A tyrosine sits on a strand of the target, an HPr domain-containing protein from Peribacillus, with valines and a methionine nearby and charged residues in the neighboring loops. The binder is a nanobody modelled against this surface.

Target sequence: MNQTISSKLTFDKKLSMQQIMDLFEISKNYEGSIYFVCKNRVVEPERLSKLVSFMLTLEDCSDLKIMIEGPEVQAIMQKINECCAGSYVSEDKMDFVVHSNHKIKL

Starting nanobody: QVQLQESGGGLVQPGGSLRLSCAASGDISNIRRMGWYRQAPGHQRELVAVKLRGGNTIYTESVKGRFTISRDNARKMVYLQMNSLKPEDTAVYYCNAYKRLSSSGGGDAEDYWGQGTQVTVSS

Predicted structure:
């Protein structure tokens, strides 16, 4: 089942390196796609060097939009939320969509 | 390998419109997103618009409402309709594709870039 979820986390602390590594592992092992979006920047957290650079320079953006496309998106979002626990102060769930009859590919 | 070819750039007056095209060829399987970045002299390359495999789009704030990304799967084309162009939109526009090299998790991934097409907005 192809699903989409997005959520916005508002951070008040930088993530530790261990948290960043855990995000990378979640992303690398997921068969779908995860995107982190802040202002004019997007990164796929499955790309470790780019993820580290993105998270270390997030100082100007307290809000991080997380977009997940694929199977079991709610479970993946929950893993991300648990990984970032203690570093964010609020979560605004934005969208949850199931794409059963919509075929979108390039 | 994925090959990307842009077209449609040019010189236009402020308030005008242009439509950029990007043709994708080669091994286009497992493309997870495709879109447009731009780079003005002395600036870093920045996101303009991307279309995700799942159908969602991401636009940089300065182009929302003015630019529209679309695709034609039959022709393997991605388009950027640029309306209400401003001098600050002047840049080289690059087509980009992000591809996972494996359909399962844990594989390598690559960005592919076109050669770029110049857009100049000047009176």

All structures here are computer models, and every effect on binding is predicted by scoring them, not measured. Numbering runs sequentially along each chain, without an antibody scheme, and residues belong to the binder unless marked as the target's.

At the start, R32 and R33 of CDR1 meet that tyrosine, target Y35. CDR2 lies against target V37, M67 and E69, while CDR3 reaches target K28, E46, R47 and K50. Each variant is built on the incumbent, the best design so far, and compared with it.

E110Y, in CDR3, outperforms the starting design in silico and becomes the incumbent. Neither side chain holds a steady contact with the target. Elsewhere, I58 gains packing against target V42 and the G107 backbone gains a hydrogen bond to target K28, so the benefit may be indirect.

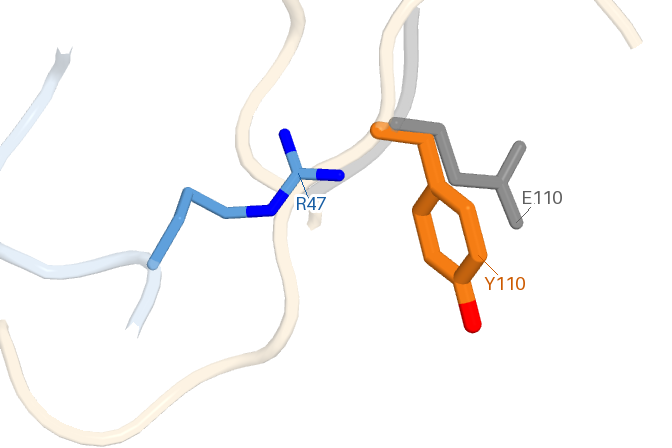
E110Y beside target R47, with the old side chain gray, the new one orange and target residues blue. Here and below, any dashes link polar atoms that lie close in one sampled model; the text goes by what most predictions agree on, which may be fewer bonds.

L52F/R53H leaves predicted binding essentially unchanged and is set aside. In CDR2, the phenylalanine keeps leucine's contacts with target Y35 and M67 and trades target E69 for V42, while position 53 only grazes the target either way. I58 loses its packing on target V42 and M67, so gains and losses may cancel.

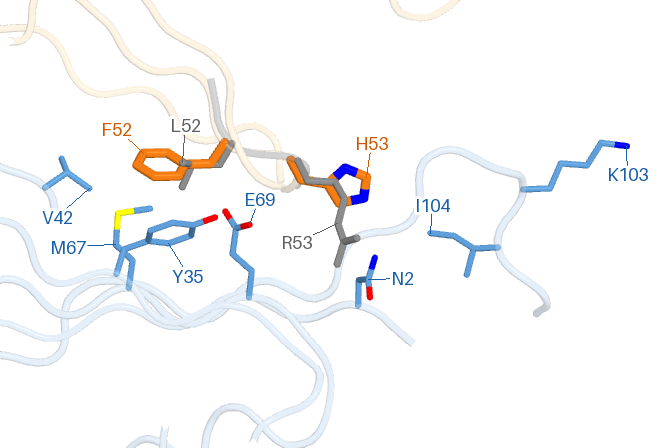
L52F/R53H with target Y35, V42, M67 and E69.

N56S/R100T scores far below the incumbent. N56 had rested on target M67, while R100 in CDR3 had hydrogen-bonded to the backbone of target Y30, E31 and G32 and formed a salt bridge with target E46. The variant cannot be placed reliably on the target. Threonine's lack of reach and charge is a plausible cause, though the two mutations are not separated.

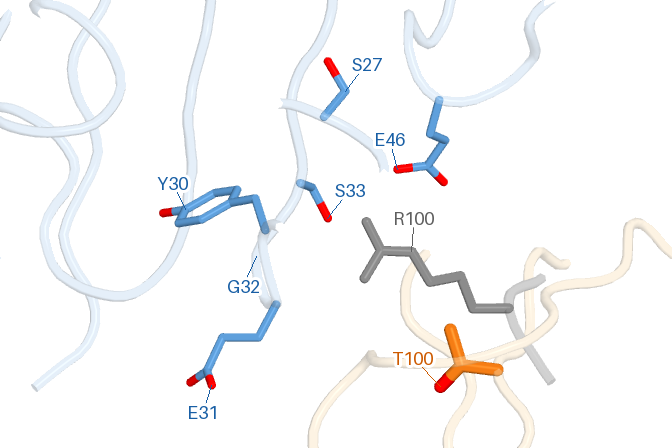
R100T with target Y30, E31, G32 and E46.

For D111Y, the predicted effect is strongly negative. This CDR3 aspartate had formed salt bridges with target R47 and K50, and its replacement leaves no dependable model of the complex. As a lone mutation, it suggests that these basic residues need a compact, negatively charged partner.

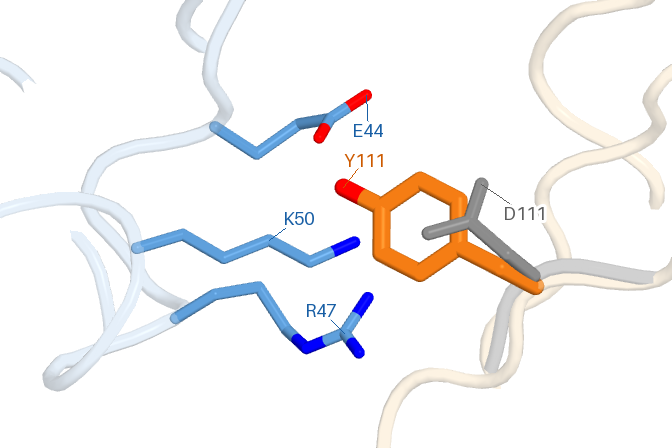
D111Y laid onto the earlier design's pose, with target E44, R47 and K50.

I28T scores about level with the incumbent, which stays. Both side chains at this CDR1 position merely brush target L106, and the loss of framework L47's contact with target N40 carries no evident cost.

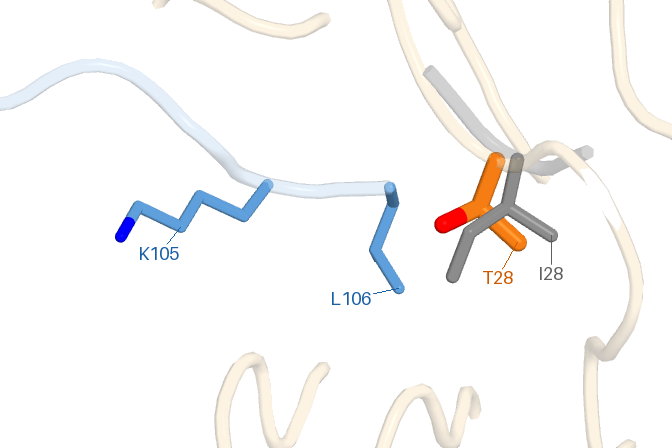
I28T near target K105 and L106.

With M34V/G54Y, predicted binding is improved, and both mutations are carried forward. Glycine 54 had offered only a backbone hydrogen bond to target E69. Tyrosine instead lies against target N2, E69 and H99 and hydrogen-bonds to that asparagine. V34 touches target L106 more lightly than methionine did, so the new ring is the likelier source of the gain, although it is not tested alone.

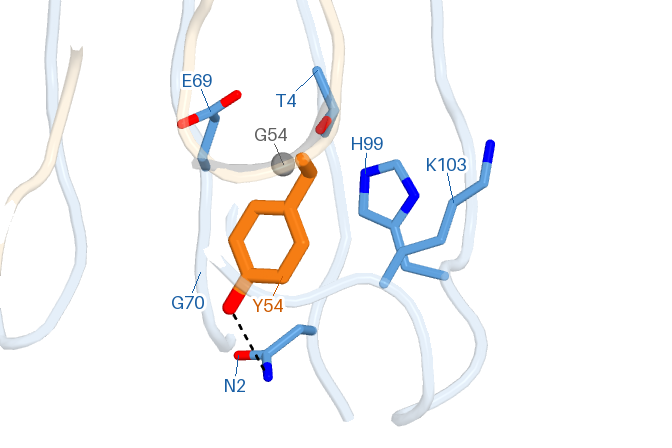
G54Y with target N2, E69 and H99.

R33Y/G106Y underperforms by a wide margin in silico. Y33 still packs against target Y35, but a neutral hydrogen bond replaces the salt bridge to target E44. In CDR3, positions 106 and 107 both lose their backbone hydrogen bonds to target K28, and R100 loses its bond to target Y30. Either the missing charge or a disturbed glycine-rich loop could be responsible.

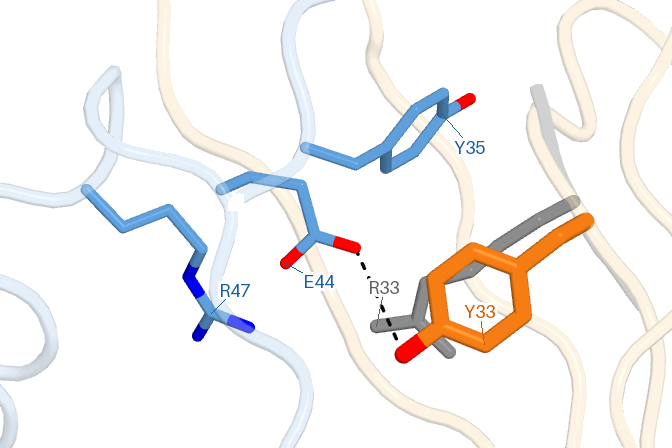
R33Y with target Y35, E44 and R47.

R32Y/G107E sharply reduces predicted binding. Y32 keeps the backbone hydrogen bond to target Y35, which needs no particular side chain, but drops arginine's bonds to target S33 and the backbone of target E31 and G32. E107 and its neighbor G106 also give up their bonds to target K28. New hydrogen bonds from L47 and N56 evidently do not compensate.

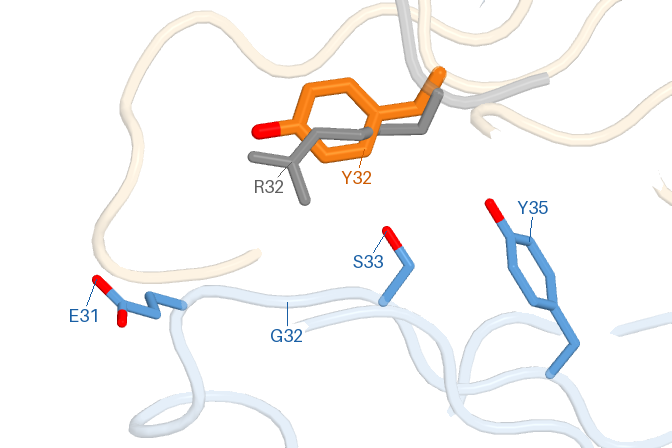
R32Y with target E31, G32, S33 and Y35.

The predicted effect of I28L is neutral, and it is not kept. Leucine loses even the faint touch on target L106. Together with the threonine result, this suggests that position 28 contributes little to the interface.

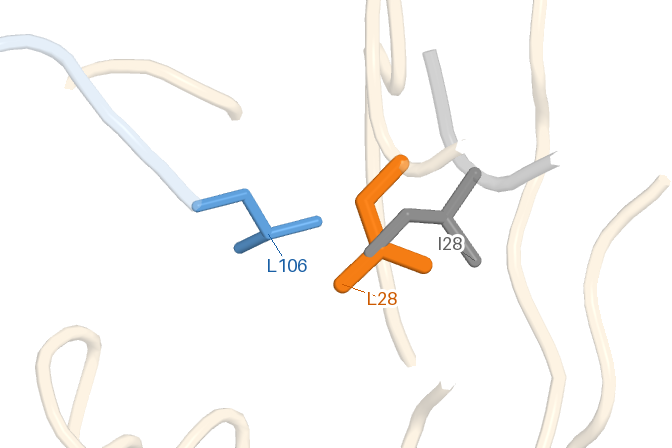
I28L near target L106.

L52I/Y54A is far inferior by the score. I52 holds on to target Y35 and M67 but loses target E69. A54 still contacts target E69 and H99 but no longer reaches target N2, and R32 loses its bond to target G32. Removing the ring probably hurts, though isoleucine's branching close to the backbone may also fit poorly.

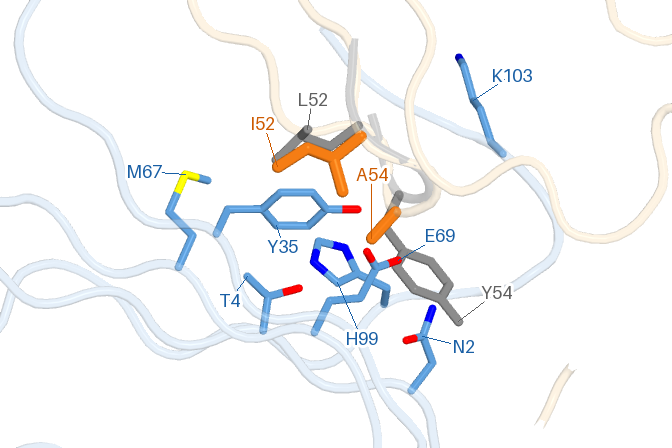
L52I/Y54A with target N2, Y35, M67, E69 and H99.

N56W/G105L scores below the incumbent. Tryptophan keeps the contact with target M67 and spreads across target T4, I5 and S6. Meanwhile, L105 loses glycine's light touch on target residues 28 to 31, and G106 and G107 lose their bonds to target K28. Extra packing in CDR2 may not repay a reshaped CDR3.

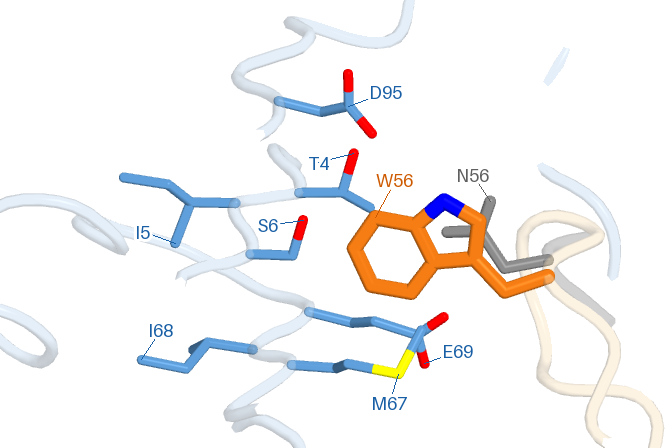
N56W with target T4, I5, S6 and M67.

I58E/A109I has a large negative predicted effect. E58 leaves target V37 and V42 for target M67 and a salt bridge with target K65, while I109 adds packing against target E46 and R47. The new contacts may be a poor bargain, since the valines lose a hydrophobic partner and a greasy side chain now crowds charged ones.

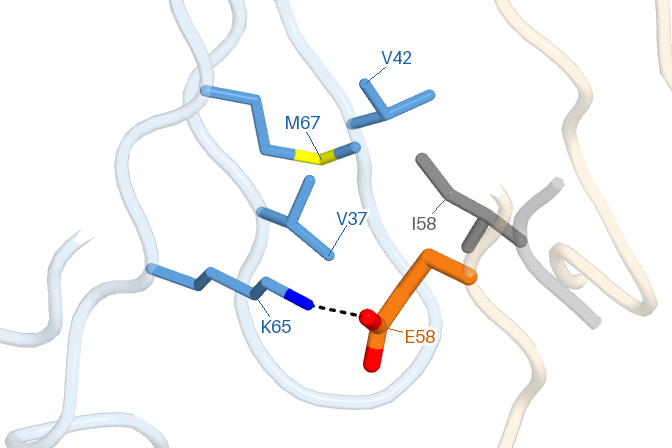
I58E with target V37, V42, K65 and M67.

Y54F/Y98T falls far short of the incumbent in silico. F54 preserves the ring's packing but, lacking a hydroxyl, loses the hydrogen bond to target N2. In CDR3, Y98 had lain against target E44 and R47 and hydrogen-bonded to target E46, a patch that threonine hardly reaches. More contact is lost at 98, though both mutations may matter.

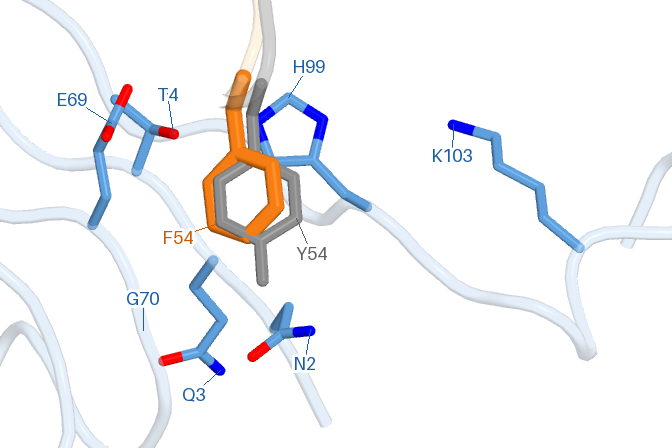
Y54F with target N2, E69 and H99.

L52F on its own is superior by the score and joins the incumbent. The ring again packs against target Y35, V42 and M67, a hydrophobic group that plausibly suits it, while I58 gives up target V42. The earlier neutral result came with R53H and before M34V/G54Y, so either difference could have masked the benefit.

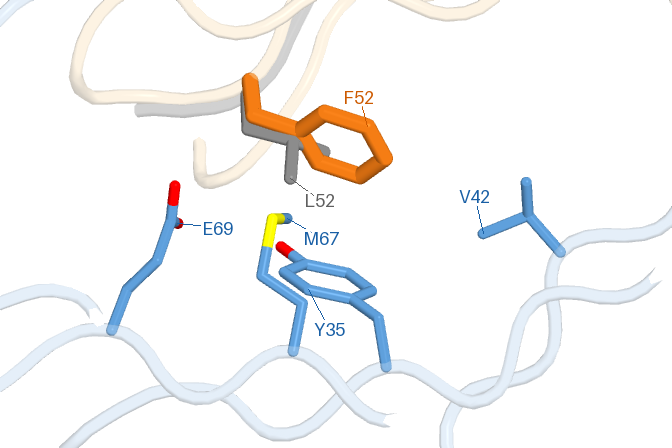
L52F with target Y35, V42, M67 and E69.

With I31F, predicted binding is reduced. Isoleucine in CDR1 had packed against target L106, whereas phenylalanine finds no lasting partner. Despite some gains elsewhere, R33 loses target Y35, R100 loses its bond to target E31, and G106 loses its bond to target K28, suggesting that the bulkier ring shifts the wider fit.

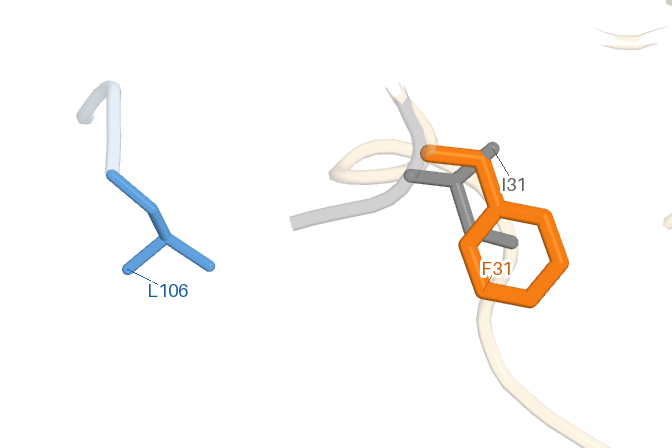
I31F near target L106.

Y54G/G106Y underperforms the incumbent in silico. Glycine 54 makes backbone hydrogen bonds to target E69 and H99 but surrenders the ring's packing and the link to target N2. Y106 rests on target N29 instead of bonding to the backbone of target K28. This decline is milder than that of R33Y/G106Y, hinting that R33Y carried its own cost, though the backgrounds differ.

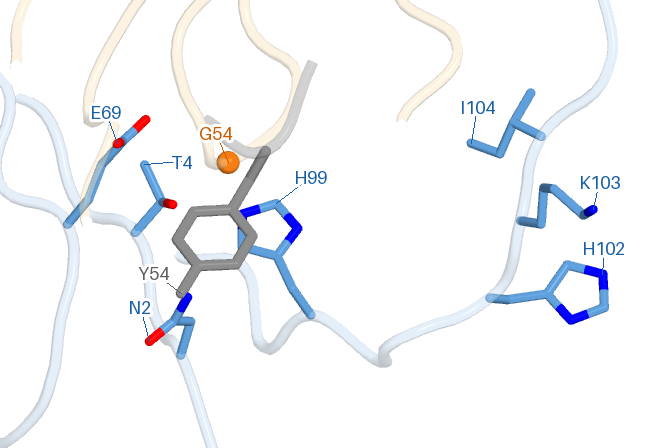
Y54G with target N2, E69 and H99.

D108E makes no appreciable difference to the score and is not adopted. The CDR3 aspartate only skims target K28, and glutamate keeps the charge without settling on any target residue.

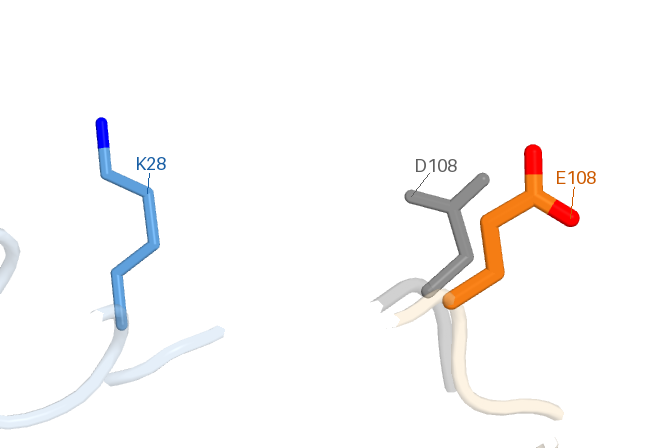
D108E near target K28.

For R32Y/Y98I, predicted binding is greatly reduced. Y32 again retains only the backbone bond to target Y35, losing target E31 and S33. I98 scarcely meets target E44 and R47 and cannot hydrogen-bond to target E46 through its side chain. Both positions recur in large losses, which points to their polar contacts, although neither is mutated alone.

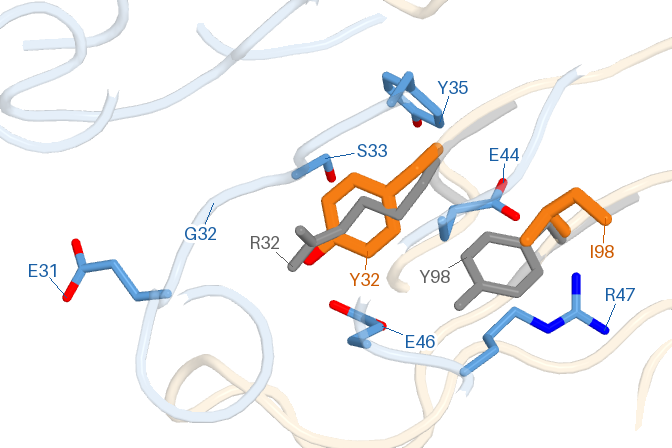
R32Y/Y98I with target E31, S33, Y35, E44, E46 and R47.

F52W/G55I scores far lower than the incumbent. Tryptophan keeps target Y35 and V42 but loses target M67, and I55 adds contacts with target V97 and H99 where glycine had no steady ones. R33 and L47 lose their packing on target Y35 and N40, respectively. The larger ring may overfill its site, or CDR2 may need glycine's flexibility.

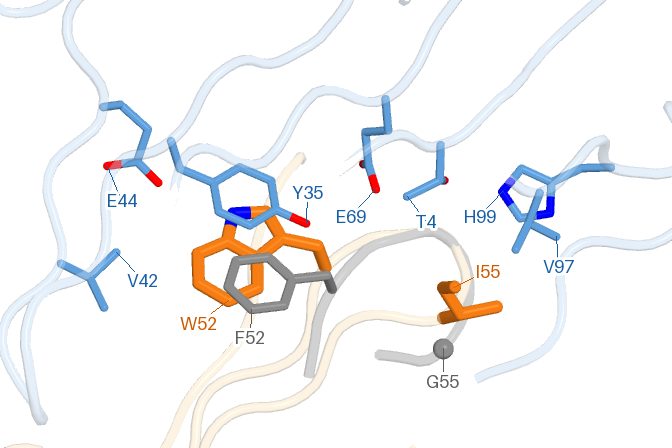
F52W/G55I with target Y35, V42, V97 and H99.

The best design overall carries M34V/L52F/G54Y/E110Y. It scores far above the starting nanobody, and its interface is modelled with confidence.

Final sequence: QVQLQESGGGLVQPGGSLRLSCAASGDISNIRRVGWYRQAPGHQRELVAVKFRYGNTIYTESVKGRFTISRDNARKMVYLQMNSLKPEDTAVYYCNAYKRLSSSGGGDAYDYWGQGTQVTVSS

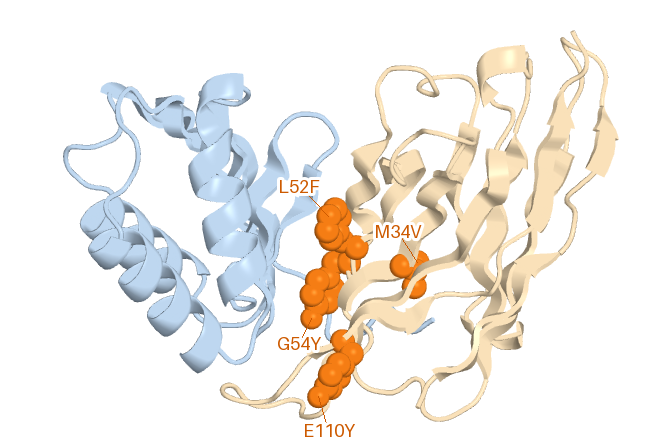
The final complex, with the target pale blue, the binder pale orange and the side chains that differ from the start as orange spheres.

Against this target, the predictions favor a binder that combines fitted hydrophobic packing with matched charges. In CDR2, that means phenylalanine at 52 against target Y35, V42 and M67, tyrosine at 54 reaching target N2, E69 and H99, and an aliphatic residue at 58 on target V37. In CDR1, I31 and V34 cover target L106 in the final model. Tyrosine is also preferred to glutamate at 110, for reasons its own contacts do not explain.

On the polar side, the clearest case is aspartate at 111, facing target R47 and K50. Paired mutations also support keeping arginines at 32 and 100 for the target backbone around E31, arginine at 33 for target E44, tyrosine at 98 for target E44, E46 and R47, and glycines at 106 and 107 beside target K28. Positions 28 and 108 appear indifferent to the modest changes tried. The predictions disfavor trading those charged contacts for neutral ones, shrinking the tyrosines at 54 and 98, and adding bulk at 31 or in the glycine run of CDR3, even when new contacts appear elsewhere.